# Fitting a helical minibinder to a DUF3809 protein

A tryptophan stands out on a loop of the target, a DUF3809 domain-containing protein from Thermaceae. Just beyond it runs a helix that mixes nonpolar side chains with arginines, and nearby strands and loops complete the site. Our starting design is a helical minibinder of 69 residues.

Target sequence: MTLERTFELRIPGTPAELLTPERVFGGRPPFRDLRREGEYLMGELVTYTPLIGDLRFPFRSRLQAEAEGRASLVALFPGDEGGEPPAFWAELSGEGTAVGDALAYTITVRLHAQLPEGEKWGGKALRRMAEAAFQRTISRALETLNQG

Starting binder: SNLDAIAMFLLDAVAEALDEDADEEELEEMIEFLEGVENDDEISSEVKELAREVLREAREELRRKRRRR

Predicted complex (target, then binder):
Amino acid sequence: MTLERTFELRIPGTPAELLTPERVFGGRPPFRDLRREGEYLMGELVTYTPLIGDLRFPFRSRLQAEAEGRASLVALFPGDEGGEPPAFWAELSGEGTAVGDALAYTITVRLHAQLPEGEKWGGKALRRMAEAAFQRTISRALETLNQG
Amino acid sequence: SNLDAIAMFLLDAVAEALDEDADEEELEEMIEFLEGVENDDEISSEVKELAREVLREAREELRRKRRRR
């Protein structure tokens, strides 16, 4: 199951900082463990749930420098190729531009969960509750990001 | 397990929906889901125990709403 949201963010920064998103966002919720390995940006989106505490959505993106003053993130699968997908994971993609003394981002977040197949747990009931759960989760993540 | 993790995620959502005055149809779907989790041999006893607690709350809330009809 997948739910997607696009959001915009504007923060102070220089054009060079478009190429170091791990420094720009690294201490900002909902992101955790943001790191750079070559051209790959990796980390987790984290939200809090009352029953289980931290819920983690790992992601992996490729950072690409575009024209001067622009950069993009291309989402990749964060798990091992050919392996079973994790229960939860995320895609983080988008574009950033340097405008004056600020960085303007348009970011798309896609959250994935590996739901059981078939009619397990009531089938339709499962799918409706999963959709509601995902909408709450992505809304919390976006609220956290806007407040931080 | 992945299945335990998914069940816990959905249990959290159901518990939150119960606090937000779910309607009768929503409660019936929650109960169907919760009963499915409780009866699933692949789910850990710890997760099933939480499902039972939420199921008690959902059933009680459904009873209250039916009395008001």

The binder's first two helices gather around that tryptophan, Trp121, and lie against the target helix. Every structure and every effect on binding here comes from computation, not from measurement. Each mutant is compared with the parent, meaning the best design so far.

## D12S

Q: What happens when Asp12, in the binder's first helix, becomes serine?

A: Predicted binding is unchanged. Serine still rests against target Thr49 and Leu51 but lacks the aspartate's hydrogen bond to the Leu51 backbone, so that bond appears dispensable. The parent stays.

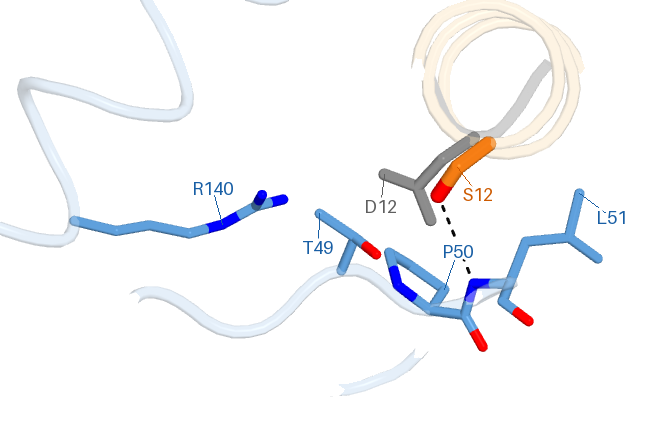
D12S beside target Thr49, Pro50 and Leu51, with the old side chain gray, the new one orange and target residues blue. These views use one predicted model apiece and draw its polar contacts as dashes; the text follows the consensus of the predictions, so the two can differ.

## E20D

Q: And if Glu20, in a binder loop, is shortened to aspartate?

A: Predicted affinity holds level. Glutamate forms a salt bridge with target Arg136, while aspartate finds no lasting partner. The bridge may add little because binder Glu16 also pairs with that arginine. We keep Glu20.

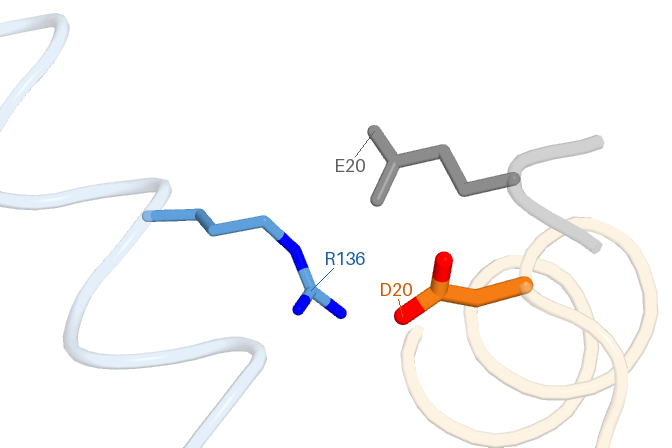
E20D shown with target Arg136.

## F9I and G36I

Q: Suppose isoleucine replaces both Phe9 in the binder's first helix and Gly36 in its second?

A: This mutant is predicted to bind far worse, and we discard it. In the parent, Phe9 nestles among target Leu55, Phe88, Ala133 and Phe134, and Gly36 grazes target Trp121. The mutant cannot be placed reliably on the target. Loss of the ring and crowding near the tryptophan are both plausible causes, but we cannot separate them.

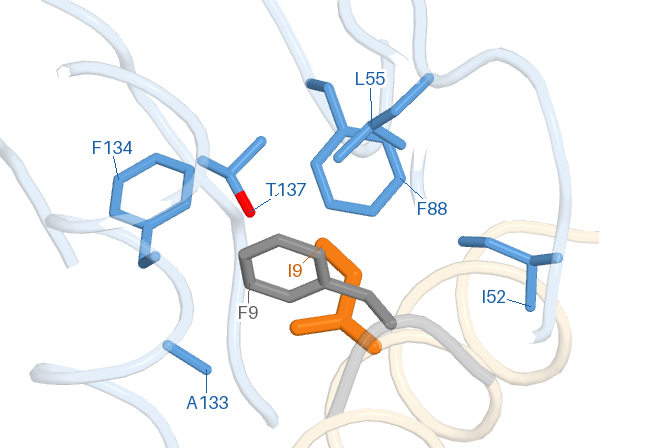
F9I among target Leu55, Phe88, Ala133 and Phe134.

## L3W and D40F

Q: What about tryptophan for Leu3 in the binder's first helix, with phenylalanine for its loop residue Asp40?

A: Predicted affinity decreases, so the parent stands. Trp3 keeps the leucine's contacts with target Pro116 and Trp121 but loses Lys120. Phe40 lies against Lys120 and Trp121, where aspartate made a salt bridge and a hydrogen bond, respectively. Packing may be a poor exchange for those polar links, though either substitution could be responsible.

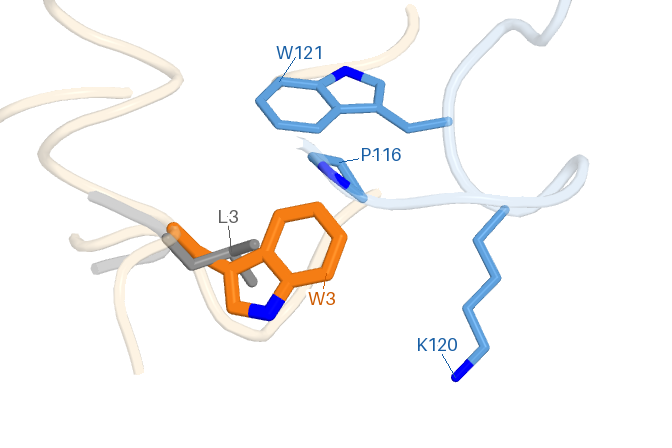
L3W near target Pro116, Lys120 and Trp121.

## F33Q

Q: How does glutamine fare in place of Phe33, in the binder's second helix?

A: Predicted binding is reduced. The ring spans target Trp121, Leu126 and Met129, whereas glutamine touches only Ala125. A polar amide is probably a poor cover for this nonpolar patch. Phe33 remains.

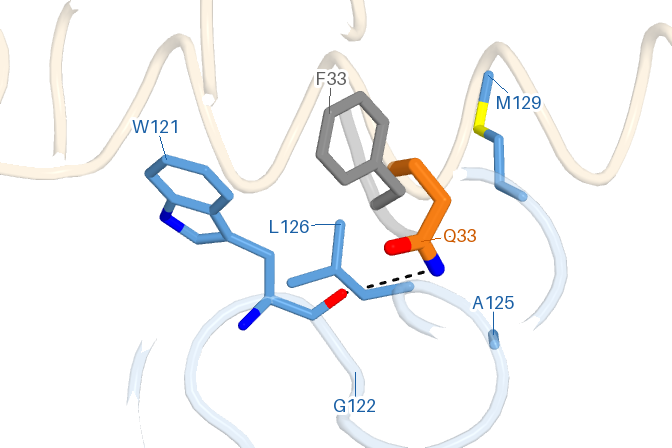
F33Q with target Trp121, Ala125, Leu126 and Met129.

## V37Y

Q: One turn along the same helix, what if Val37 becomes tyrosine?

A: The mutant is predicted to bind about as well as the parent. Either side chain meets target Trp121, and contacts elsewhere are both gained and lost. The ring seems to fit without adding anything, so valine stays.

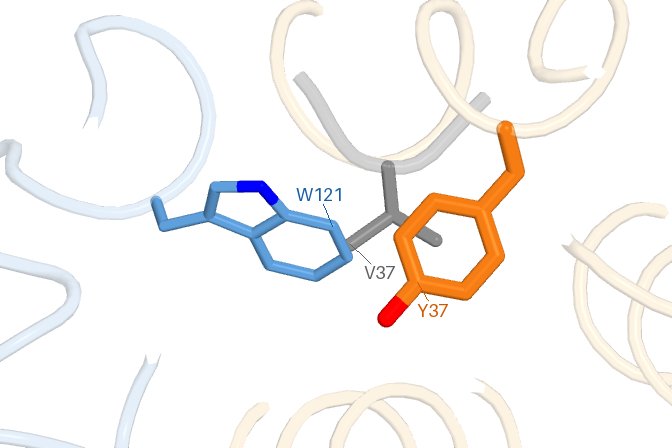
V37Y next to target Trp121.

## I6E and F33L

Q: Now binder Ile6, in the first helix, becomes glutamate, and Phe33 becomes leucine. What do you expect?

A: The pair is predicted to bind worse and is dropped. Parent Ile6 sits against target Ala87, Phe88 and Gln114, while Phe33 covers the patch beside Trp121. No dependable bound arrangement emerges for the mutant. The cost could come from a charge in largely nonpolar surroundings, from the missing ring, or from both.

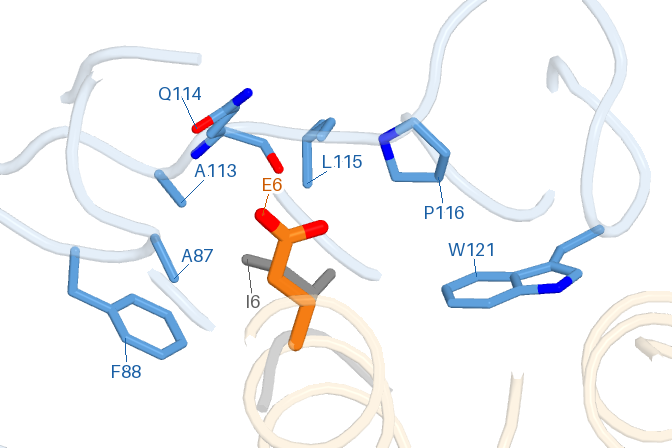
I6E, overlaid on the parent's pose, near target Ala87, Phe88 and Gln114.

## A13Y

Q: What follows when Ala13, in the binder's first helix, grows into tyrosine?

A: Predicted binding is improved. Alanine touches only target Ala133, but tyrosine also reaches Met129, Ala132 and Arg136. Wider coverage of the target helix may explain the gain, even though binder Leu10 loses touch with Trp121. This mutant becomes the parent.

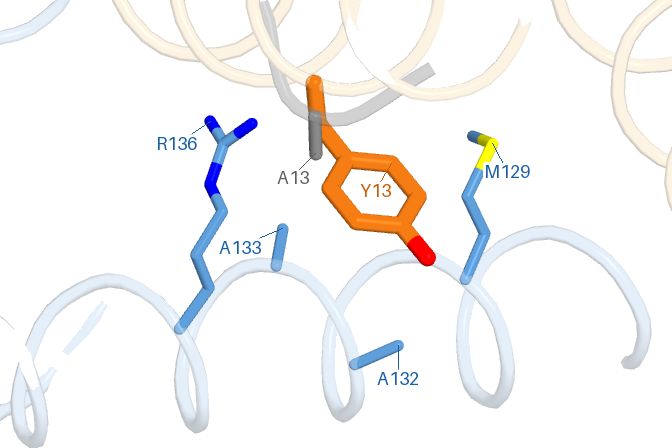
A13Y facing target Met129, Ala132, Ala133 and Arg136.

## Y13S

Q: And if that new tyrosine becomes serine?

A: Predicted affinity increases again. Serine gives up the ring's packing except at target Ala133, but it hydrogen-bonds to Arg136. Binder Leu10 returns to target Trp121, and binder Asp12 gains a hydrogen bond to target Thr49. Since both tyrosine and serine outdo alanine, a hydroxyl may suit this spot near the arginine, with the smaller residue letting its neighbours settle. Ser13 is carried forward.

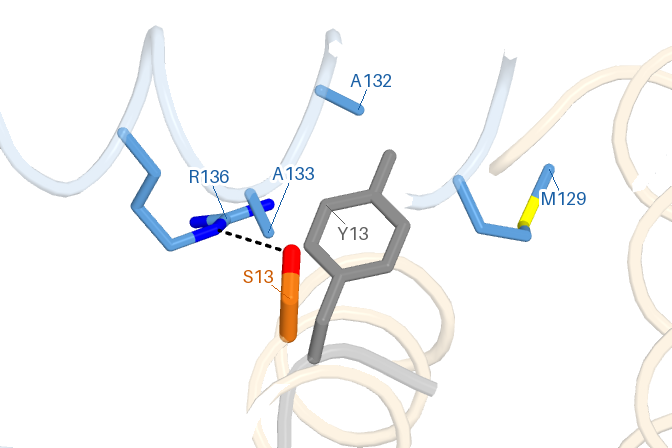
Y13S with target Met129, Ala132, Ala133 and Arg136.

## A5S and E29F

Q: What comes of serine for Ala5 in the binder's first helix, plus phenylalanine for Glu29 in its second?

A: Predicted binding is essentially unchanged, and neither is kept. Position 5 only brushes the target either way. Phe29 trades a salt bridge with target Arg128 for packing along Lys124, Ala125 and Arg128. Binder Glu25 and Glu26 now pair with the arginine, which may compensate.

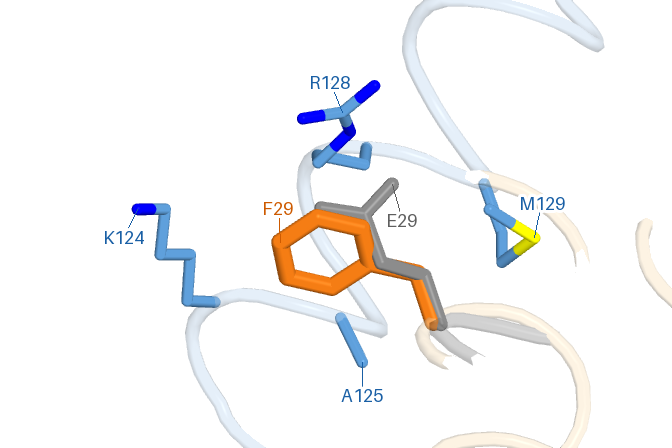
E29F beside target Lys124, Ala125 and Arg128.

## D12S alongside Ser13

Q: How does serine at binder position 12 behave now that the parent carries Ser13?

A: Predicted affinity again stays about the same. Here Asp12 hydrogen-bonds to target Thr49 and to the backbone of Leu51 and Ile52. Serine retains only the bond and packing with Leu51, suggesting that the fuller network is optional. Asp12 remains.

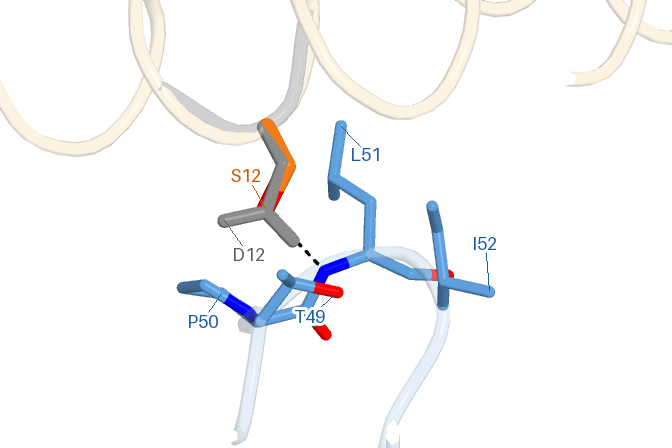
D12S near target Thr49, Pro50, Leu51 and Ile52.

## V14L and G36L

Q: What if leucine replaces both Val14 in the binder's first helix and Gly36 in its second?

A: Predicted binding is sharply reduced, and the pair is rejected. Valine rests on target Met129, which the longer Leu14 hardly meets. Leu36 presses against target Trp121, which glycine only skimmed. Binder Ser13 also loses its hydrogen bond to target Arg136. Added bulk may shift the helices, but this mutant cannot tell us which leucine matters.

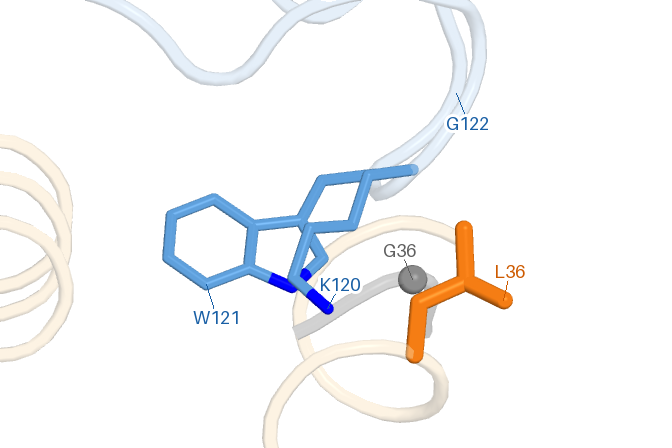
G36L beside target Lys120, Trp121 and Gly122.

## E29S

Q: What does serine do in place of binder Glu29?

A: It leaves predicted binding unchanged. A hydrogen bond to target Arg128 replaces the salt bridge and packing there, so this position seems not to need a charge. We stay with the parent.

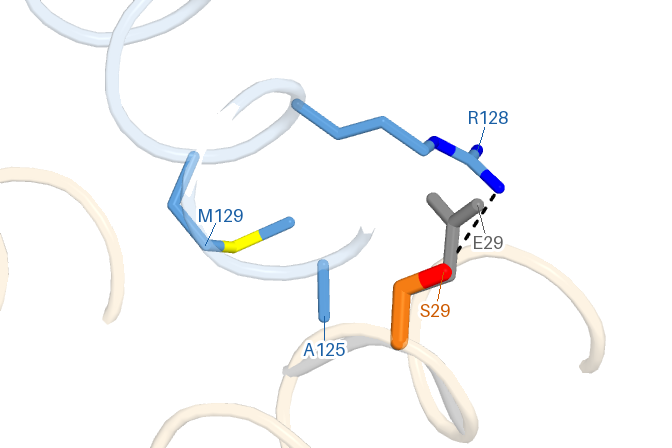
E29S with target Ala125, Arg128 and Met129.

## V14F

Q: Suppose binder Val14 alone changes, this time to phenylalanine?

A: The mutant is predicted to bind far worse. The ring reaches target Leu126 as well as Met129, yet binder Glu16 loses its packing against target Pro50 and Arg136. As in the leucine pair, binder Asn2 picks up hydrogen bonds to target Glu84 and Pro85. The shared pattern suggests that a larger residue at 14 displaces the first helix. Valine is retained.

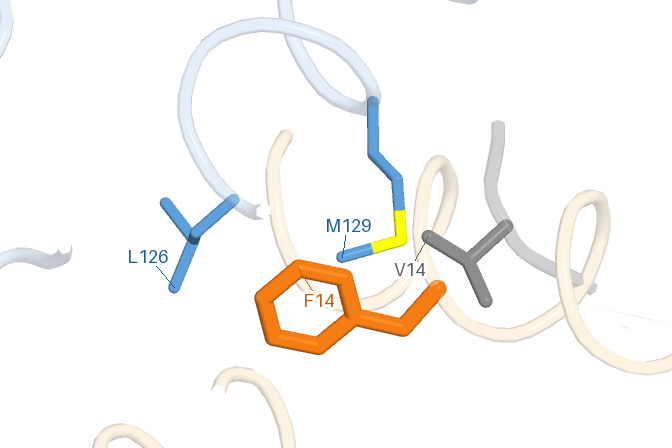
V14F against target Leu126 and Met129.

## F9Y and I43L

Q: How about tyrosine for binder Phe9, together with leucine for its loop residue Ile43?

A: This mutant is predicted to bind better and becomes the parent. Tyr9 preserves the ring's contacts with target Leu55, Phe88, Ala133 and Phe134, and adds hydrogen bonds to Thr137 and the Ala133 backbone. Leu43 meets target Trp121, as isoleucine did. A hydroxyl finding polar partners at the pocket's edge is an attractive explanation, but the gain belongs to the pair.

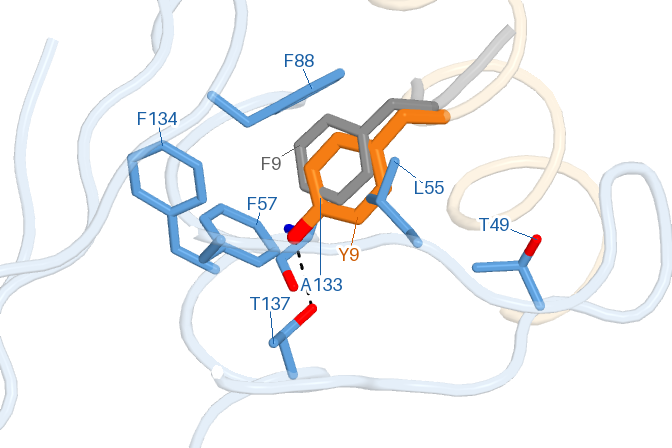
F9Y among target Leu55, Phe88, Ala133, Phe134 and Thr137.

## E25D and E29S

Q: In the binder's second helix, what if Glu25 becomes aspartate and Glu29 becomes serine?

A: Predicted affinity scarcely moves. Asp25 forms a salt bridge with target Arg128, where Glu25 had no stable contact, and Ser29 hydrogen-bonds to that arginine in place of the old bridge. The charge pairing appears simply to relocate. Neither substitution is adopted.

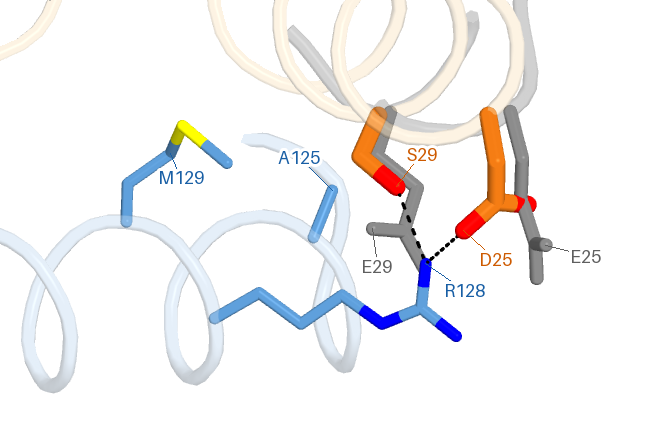
E25D and E29S near target Ala125, Arg128 and Met129.

## D12L

Q: What happens with leucine in place of binder Asp12?

A: Predicted affinity decreases, so aspartate stays. Leucine touches target Leu51 and Ile52 but gives up Thr49 and the backbone hydrogen bond, and binder Glu16 slips off target Pro50. Serine lost that same bond in the starting design without penalty, so leucine's bulk or lack of polarity is the likelier cause.

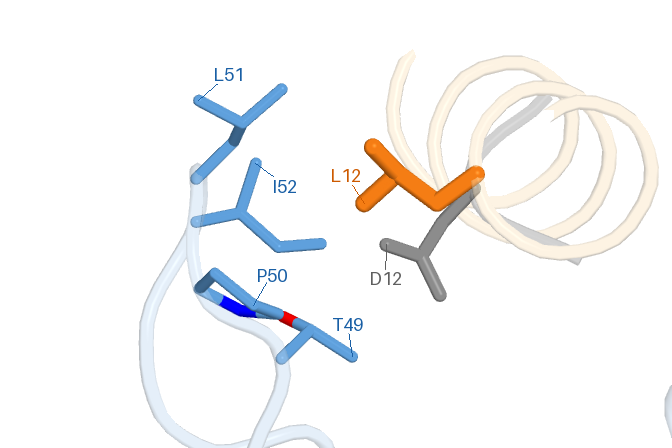
D12L beside target Thr49, Pro50, Leu51 and Ile52.

## The resulting design

The best design carries F9Y, A13S and I43L, and is predicted to bind far better than the starting one, with a confidently modelled interface.

Final binder: SNLDAIAMYLLDSVAEALDEDADEEELEEMIEFLEGVENDDELSSEVKELAREVLREAREELRRKRRRR

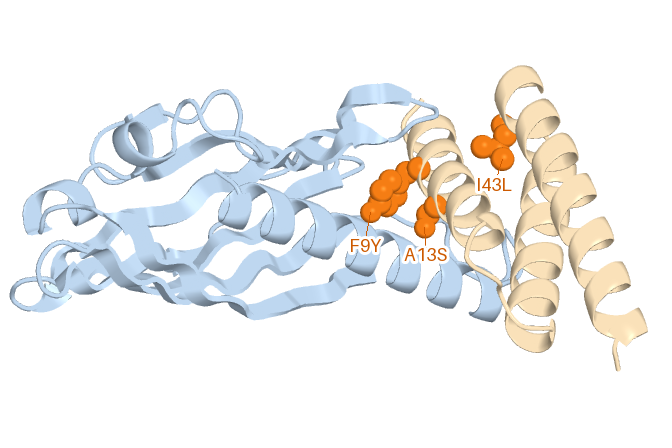
The whole final complex, with the target pale blue, the binder pale orange and the side chains that differ from the start as orange spheres.

## What this target wants

The predictions favor aromatic rings at binder positions 9 and 33. Tyr9 fills the pocket lined by target Leu55, Phe88 and Phe134 while hydrogen-bonding at its edge, and Phe33 covers target Trp121, Leu126 and Met129. Binder Leu3, Ile6, Leu10, Val37 and Leu43 complete a nonpolar collar around the tryptophan, with Asp40 supplying polar links to it and to target Lys120.

Along the binder's first helix, the predictions favor modest side chains: aspartate or serine at 12, serine at 13 and valine at 14. Serine's hydrogen bond to target Arg136 is absent from the final model, so it may not be the whole reason for that preference. Binder positions 20, 25 and 29, near the target's arginines, tolerate the substitutions tried.

The clearest things to avoid are a bulky residue at 14, leucine at 12 and glutamine at 33. Bulk at 36, isoleucine at 9, a charge at 6 and aromatics at 3 and 40 are also suspect, though each appears only in a paired substitution. On this surface, a side chain that touches more of the target does not necessarily improve predicted binding.